Q: What is the target, and what are the starting sequences?

A: It is a YciI family protein from Ohtaekwangia sp., possibly just one domain of it. The binder is a nanobody, numbered sequentially along its chain rather than by an antibody scheme.

Target: MFFLYKLIPPRPTFAQDMTDQERTIMQEHIVYWTNLINARTGVLFGPVFDPGGVWGLGILETDSLEAAENICREDPAVKTGLNTFQVMQMHIGQIRA

Starting nanobody: QVQLVETGGGLVQAGGSLRLSCAASGNISSIIIMGWFRQAPGKQRELVAAITIAGNTNYADSVKGRFTISRDNTKGSVYLQMNSLKPEDTAVYYCAAQTIDPDLLLDRYWGRGTQVTVSS

Q: Where is the site?

A: It spans the target's Thr13 to Met18, a helical surface bearing Arg23, Met26, Gln27 and Ile30, and a loop around Phe49. All structures and outcomes here are computed, and none is measured. Each round makes replacements in the parent, the best nanobody so far.

Q: What comes of arginine in place of Pro102 and asparagine in place of Asp107?

A: The result is a better predicted binder and becomes the parent. CDR3 position 102 has no lasting target contact either way, and position 107 loses a faint one with target Arg23. Elsewhere, binder Leu47 and Asn56 gain packing against target Thr13 and Pro51, respectively. Neither replacement can be credited alone.

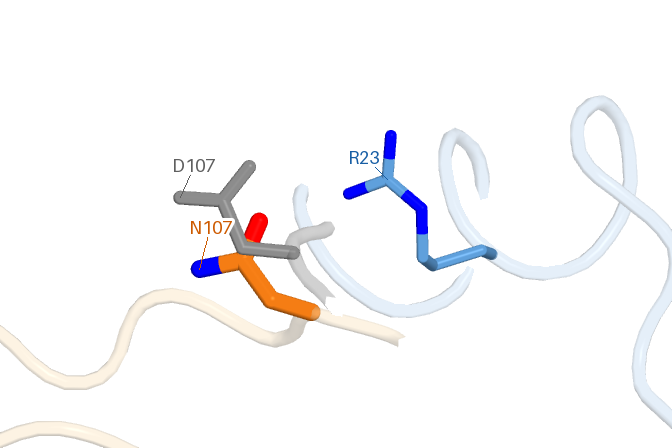
Asparagine in place of Asp107 near target Arg23, with the old side chain gray, the new one orange and target residues blue. Dashes in these pictures mark polar contacts in a single prediction; the text counts only contacts that most of the models share.

Q: And phenylalanine in place of Leu106?

A: That is predicted to be severely damaging. This CDR3 leucine lies against target Arg23, Met26 and Ile30, and its backbone hydrogen-bonds to Gln27. The variant has no reliable placement on the target, perhaps because a rigid ring cannot fit the leucine's space.

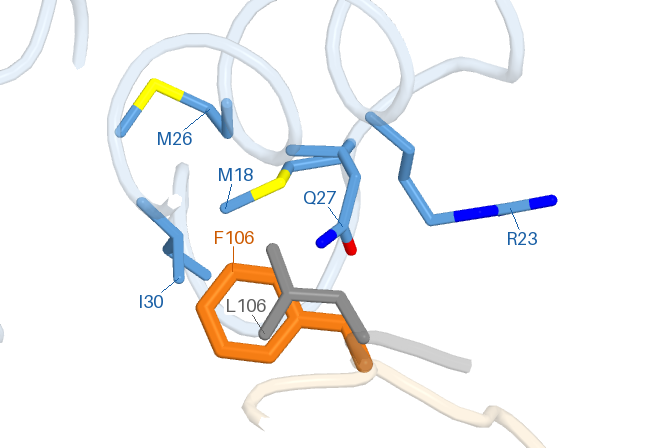
Phenylalanine in place of Leu106, with target Met18, Arg23, Met26, Gln27 and Ile30.

Q: What about serine in place of Ile33?

A: It makes a far poorer predicted binder. Ile33, in CDR1, rests on target Ala15 and Gln16, while the serine variant cannot be placed with confidence. A small polar side chain probably leaves that surface poorly covered.

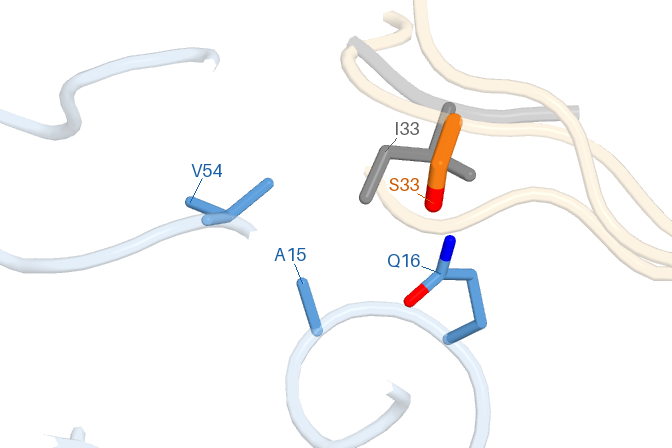
Serine in place of Ile33, with target Ala15, Gln16 and Val54.

Q: Then leucine in place of Ile33?

A: This too is far inferior by the score, with an uncertain pose. Leucine matches isoleucine in size and hydrophobicity but branches farther from the backbone, so packing against target Ala15 and Gln16 seems to depend on shape.

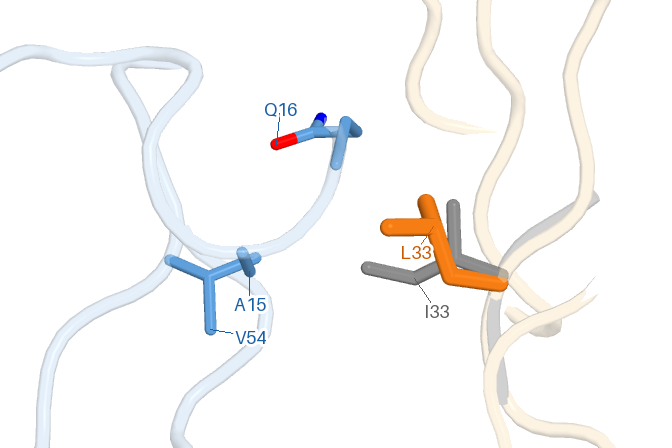
Leucine in place of Ile33, laid onto the earlier design's pose, with target Ala15, Gln16 and Val54.

Q: How do lysine in place of Asn58 and valine in place of Leu104 fare?

A: Together they are predicted to be very damaging. Asn58, in CDR2, only grazes target Thr13 and Gln16. Leu104, in CDR3, meets target Ile30 and hydrogen-bonds to Gln27 through its backbone. Valine may be too short, but no dependable pose emerges, and lysine could equally be responsible.

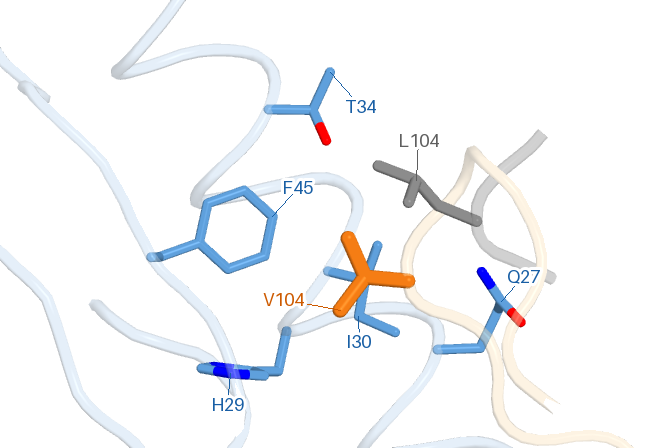
Valine in place of Leu104, laid onto the earlier design's pose, with target Gln27, Ile30, Thr34 and Phe45.

Q: What does lysine in place of Thr52 do?

A: The variant is a much poorer predicted binder. This CDR2 threonine sits against target Phe49, and with lysine the docking becomes uncertain. A long, charged chain may be hard to accommodate beside that ring.

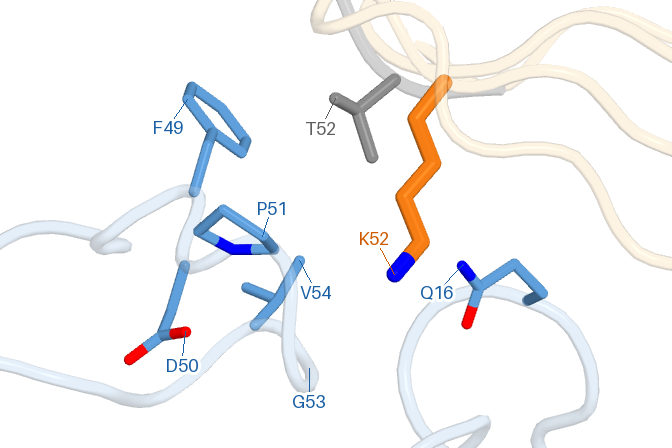
Lysine in place of Thr52, with target Gln16, Phe49, Asp50 and Val54.

Q: And tyrosine in place of Leu105, with valine in place of Leu106?

A: By the score, the pair is far inferior. Leu105 only brushes target Gln27, whereas Leu106 packs among Arg23, Met26 and Ile30. Shortening the more engaged residue is a plausible cause, but the pose is unreliable and the effects cannot be separated.

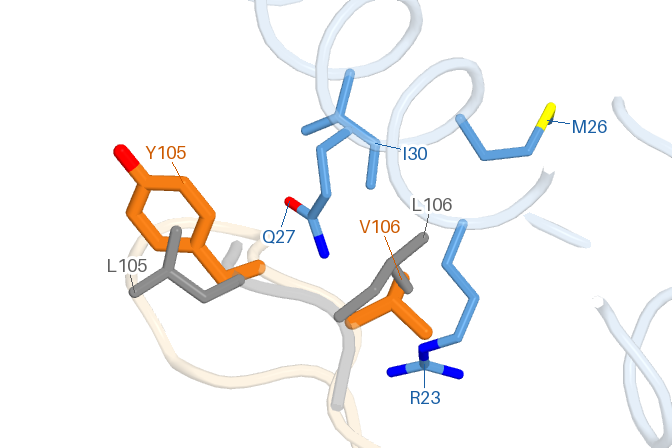
Tyrosine in place of Leu105 and valine in place of Leu106, with target Arg23, Met26, Gln27 and Ile30.

Q: What about threonine in place of Leu106?

A: A far poorer predicted binder results, with no settled pose. Threonine is shorter and more polar than leucine, so it probably cannot supply the same nonpolar contact with target Met26 and Ile30.

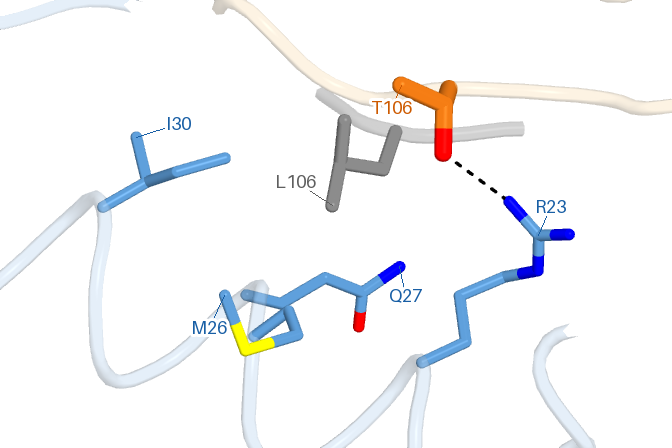
Threonine in place of Leu106, with target Arg23, Met26, Gln27 and Ile30.

Q: And tryptophan in place of Thr52?

A: It is predicted to be highly damaging. An aromatic partner for target Phe49 sounds attractive, yet threonine's contact gives way to an uncertain placement. Together with lysine's result, this suggests limited room.

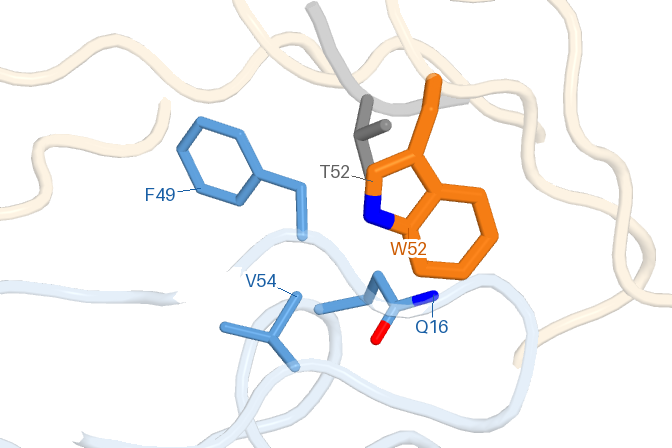
Tryptophan in place of Thr52, with target Gln16, Phe49 and Val54.

Q: What follows from glutamine in place of Arg108?

A: The design is greatly inferior by the score. This CDR3 arginine hydrogen-bonds to the backbone of target Met18, and the variant has no trustworthy pose. Glutamine can donate hydrogen bonds too, but may lack the necessary reach or charge.

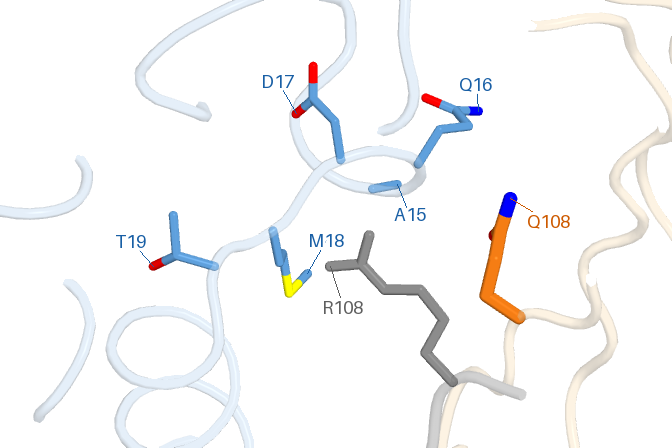
Glutamine in place of Arg108, with target Ala15, Gln16, Asp17 and Met18.

Q: How does aspartate in place of Thr52 fare?

A: It is predicted to be advantageous and joins the parent. Aspartate keeps the packing against target Phe49, while binder Arg108 gains a hydrogen bond to the backbone of target Gln16. Its compactness fits the idea of limited room, though the contacts do not show why it beats threonine.

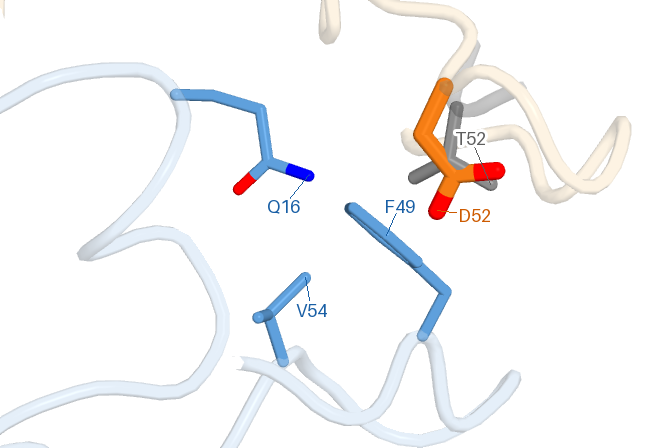
Aspartate in place of Thr52, with target Gln16, Phe49 and Val54.

Q: On this parent, what about phenylalanine in place of Leu106?

A: Again it is a far poorer predicted binder. The ring contacts target Met18, giving up leucine's packing on Arg23, Met26 and Ile30. Binder positions 104 and 106 both lose their backbone hydrogen bonds to target Gln27, suggesting that the ring displaces this stretch of CDR3.

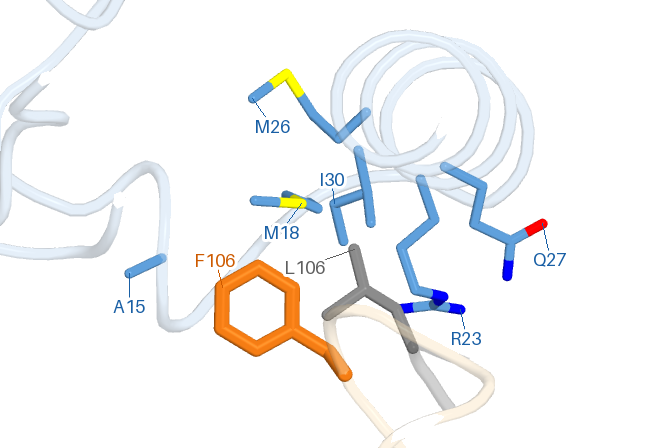
Phenylalanine in place of Leu106, with target Met18, Arg23, Met26, Gln27 and Ile30.

Q: And arginine in place of Leu106?

A: Heavy damage is predicted, and the pose is doubtful. Arginine would bring positive charge to a largely nonpolar spot beside target Arg23. Across the variants, this position appears to need both leucine's shape and its hydrophobicity.

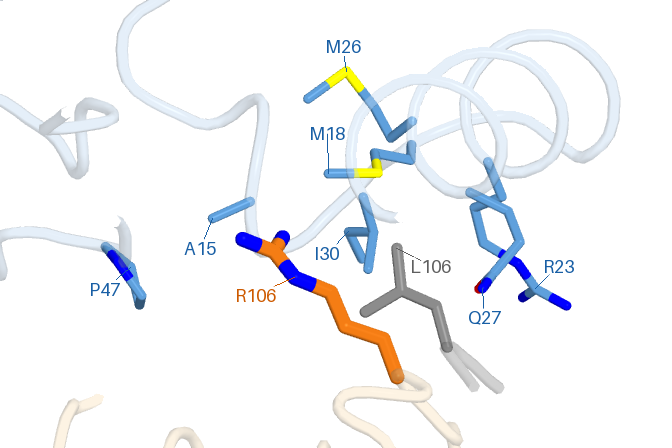
Arginine in place of Leu106, with target Met18, Arg23, Met26, Gln27 and Ile30.

Q: What does threonine in place of Asn58 give?

A: A better predicted binder, which becomes the parent. Asparagine skims target Thr13, and threonine skims both Thr13 and Gln16. Binder Leu47 gains packing on target Asp17, while binder Arg108 loses its packing there and its hydrogen bond to the Gln16 backbone. This trade does not clearly explain the gain.

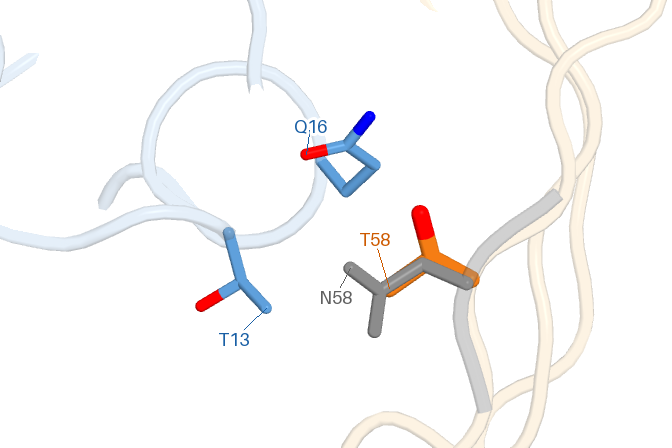
Threonine in place of Asn58, with target Thr13 and Gln16.

Q: What about alanine in place of Ile53 and arginine in place of Leu104?

A: The combination is far inferior by the score and cannot be docked confidently. Ile53, in CDR2, packs against target Phe49, and Leu104 against target Ile30. Trimming one hydrophobic contact or putting charge into the other could each account for it.

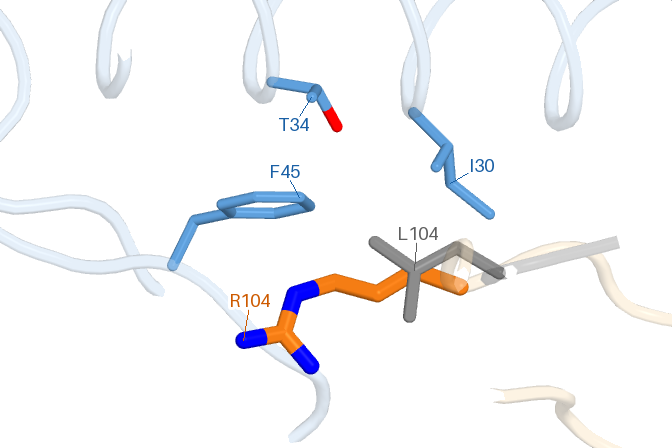
Arginine in place of Leu104, laid onto the earlier design's pose, with target Ile30, Thr34 and Phe45.

Q: And tryptophan in place of Asp52, with tyrosine in place of Leu104?

A: These are predicted to be severely damaging, leaving the pose unresolved. Large rings replace the residues touching target Phe49 and Ile30. Tryptophan at 52 is very damaging alone in an earlier parent, so this says little about the tyrosine.

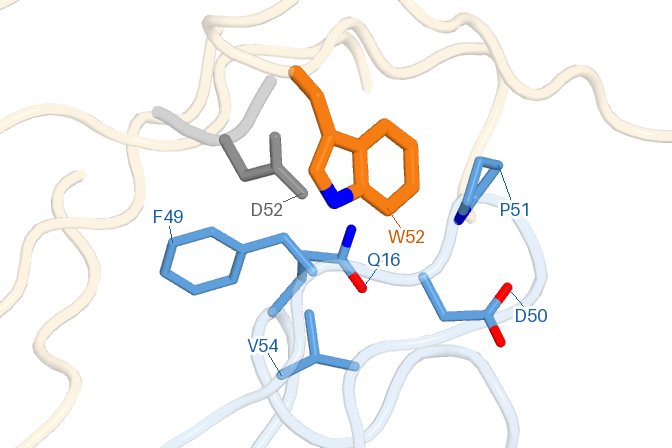
Tryptophan in place of Asp52, with target Gln16, Phe49, Asp50 and Val54.

Q: What comes of leucine in place of Gln98?

A: It is superior by the score and is carried forward. This CDR3 glutamine hydrogen-bonds to the backbone of target Ala15 and packs on Gln16, whereas leucine only grazes Ala15 and Arg23. Binder Ile32 gains packing on target Phe49, and binder Arg108 regains its bond to the Gln16 backbone, though Leu106 loses target Met26. The benefit may come from how the neighbors settle.

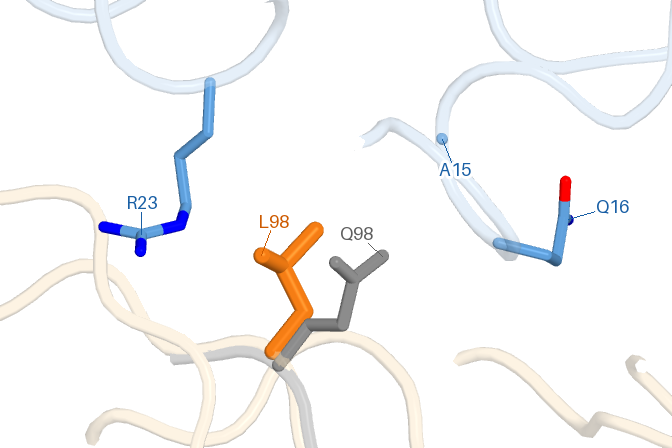
Leucine in place of Gln98, with target Ala15, Gln16 and Arg23.

Q: And glutamine in place of Leu98, with tryptophan in place of Ile100?

A: That design is a poorer predicted binder. Glutamine restores the hydrogen bond to the target's Ala15 backbone. Ile100, in CDR3, scarcely reaches target Ile30, while tryptophan packs on Ile30, Phe45, Gly46 and Pro47. The added contact does not make up for undoing the previous gain, and tryptophan's own effect is unclear.

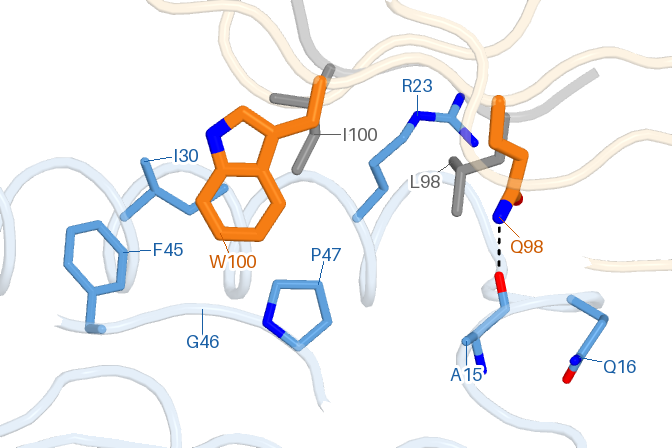
Glutamine in place of Leu98 and tryptophan in place of Ile100, with target Ala15, Gln16, Ile30, Phe45, Gly46 and Pro47.

Q: What about valine in place of Thr58?

A: It is predicted to be tolerated, scoring about the same, so the parent stays. Threonine's light touches on target Thr13 and Gln16 become packing on Gln16. The two side chains are similar in shape, which suggests the hydroxyl is dispensable.

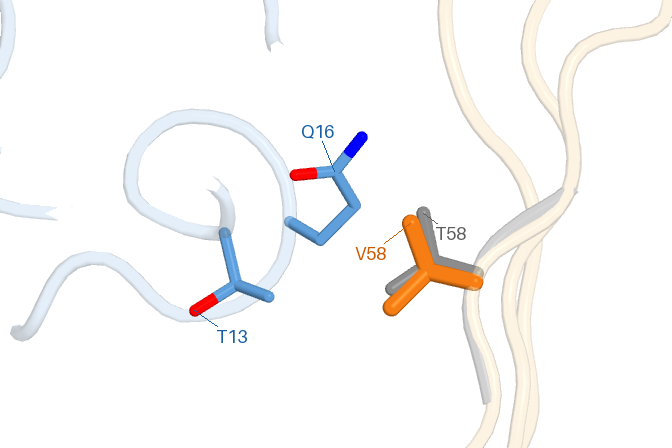
Valine in place of Thr58, with target Thr13 and Gln16.

Q: Which design is best overall?

A: The one carrying Asp52, Thr58, Leu98, Arg102 and Asn107. It is a far better predicted binder than the start, with a confidently modelled interface.

Final nanobody: QVQLVETGGGLVQAGGSLRLSCAASGNISSIIIMGWFRQAPGKQRELVAAIDIAGNTTYADSVKGRFTISRDNTKGSVYLQMNSLKPEDTAVYYCAALTIDRDLLLNRYWGRGTQVTVSS

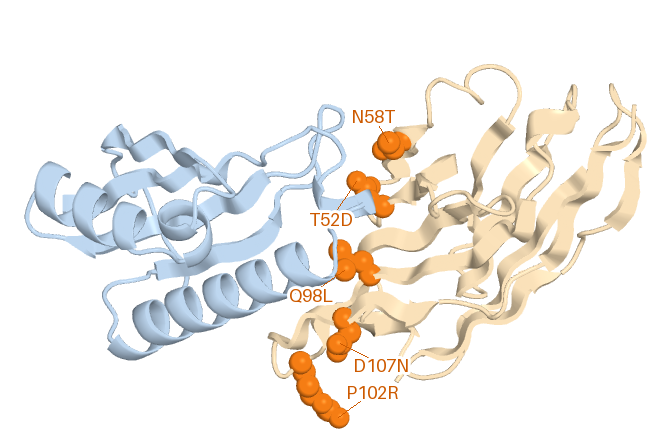
The whole final complex, with the target pale blue, the binder pale orange and side chains that differ from the start as orange spheres.

Q: What does this target want from a binder?

A: Along the target's helix, the predictions favor leucine at binder position 106, packed against Arg23 and Ile30, over aromatic, short polar or charged side chains. Binder Leu104 also meets Ile30, and both leucines hydrogen-bond to target Gln27 through their backbones. Leu104 looks worth keeping, though it is only ever replaced alongside another residue.

Around target Ala15 to Met18, they favor binder Ile33 for its shape and Arg108 for hydrogen bonds to the target backbone, with framework Phe37 and Leu47 adding packing. Threonine or valine suits binder position 58, and leucine is preferred to glutamine at 98.

At target Phe49, they favor a compact residue at binder position 52, with aspartate the best of those tried. Binder Ile32, Ile53 and Ala54 also pack on Phe49, and Asn56 hydrogen-bonds to its backbone. The predictions argue against lysine or tryptophan at 52, serine or leucine at 33 and glutamine at 108, and against assuming that more contact makes a better design.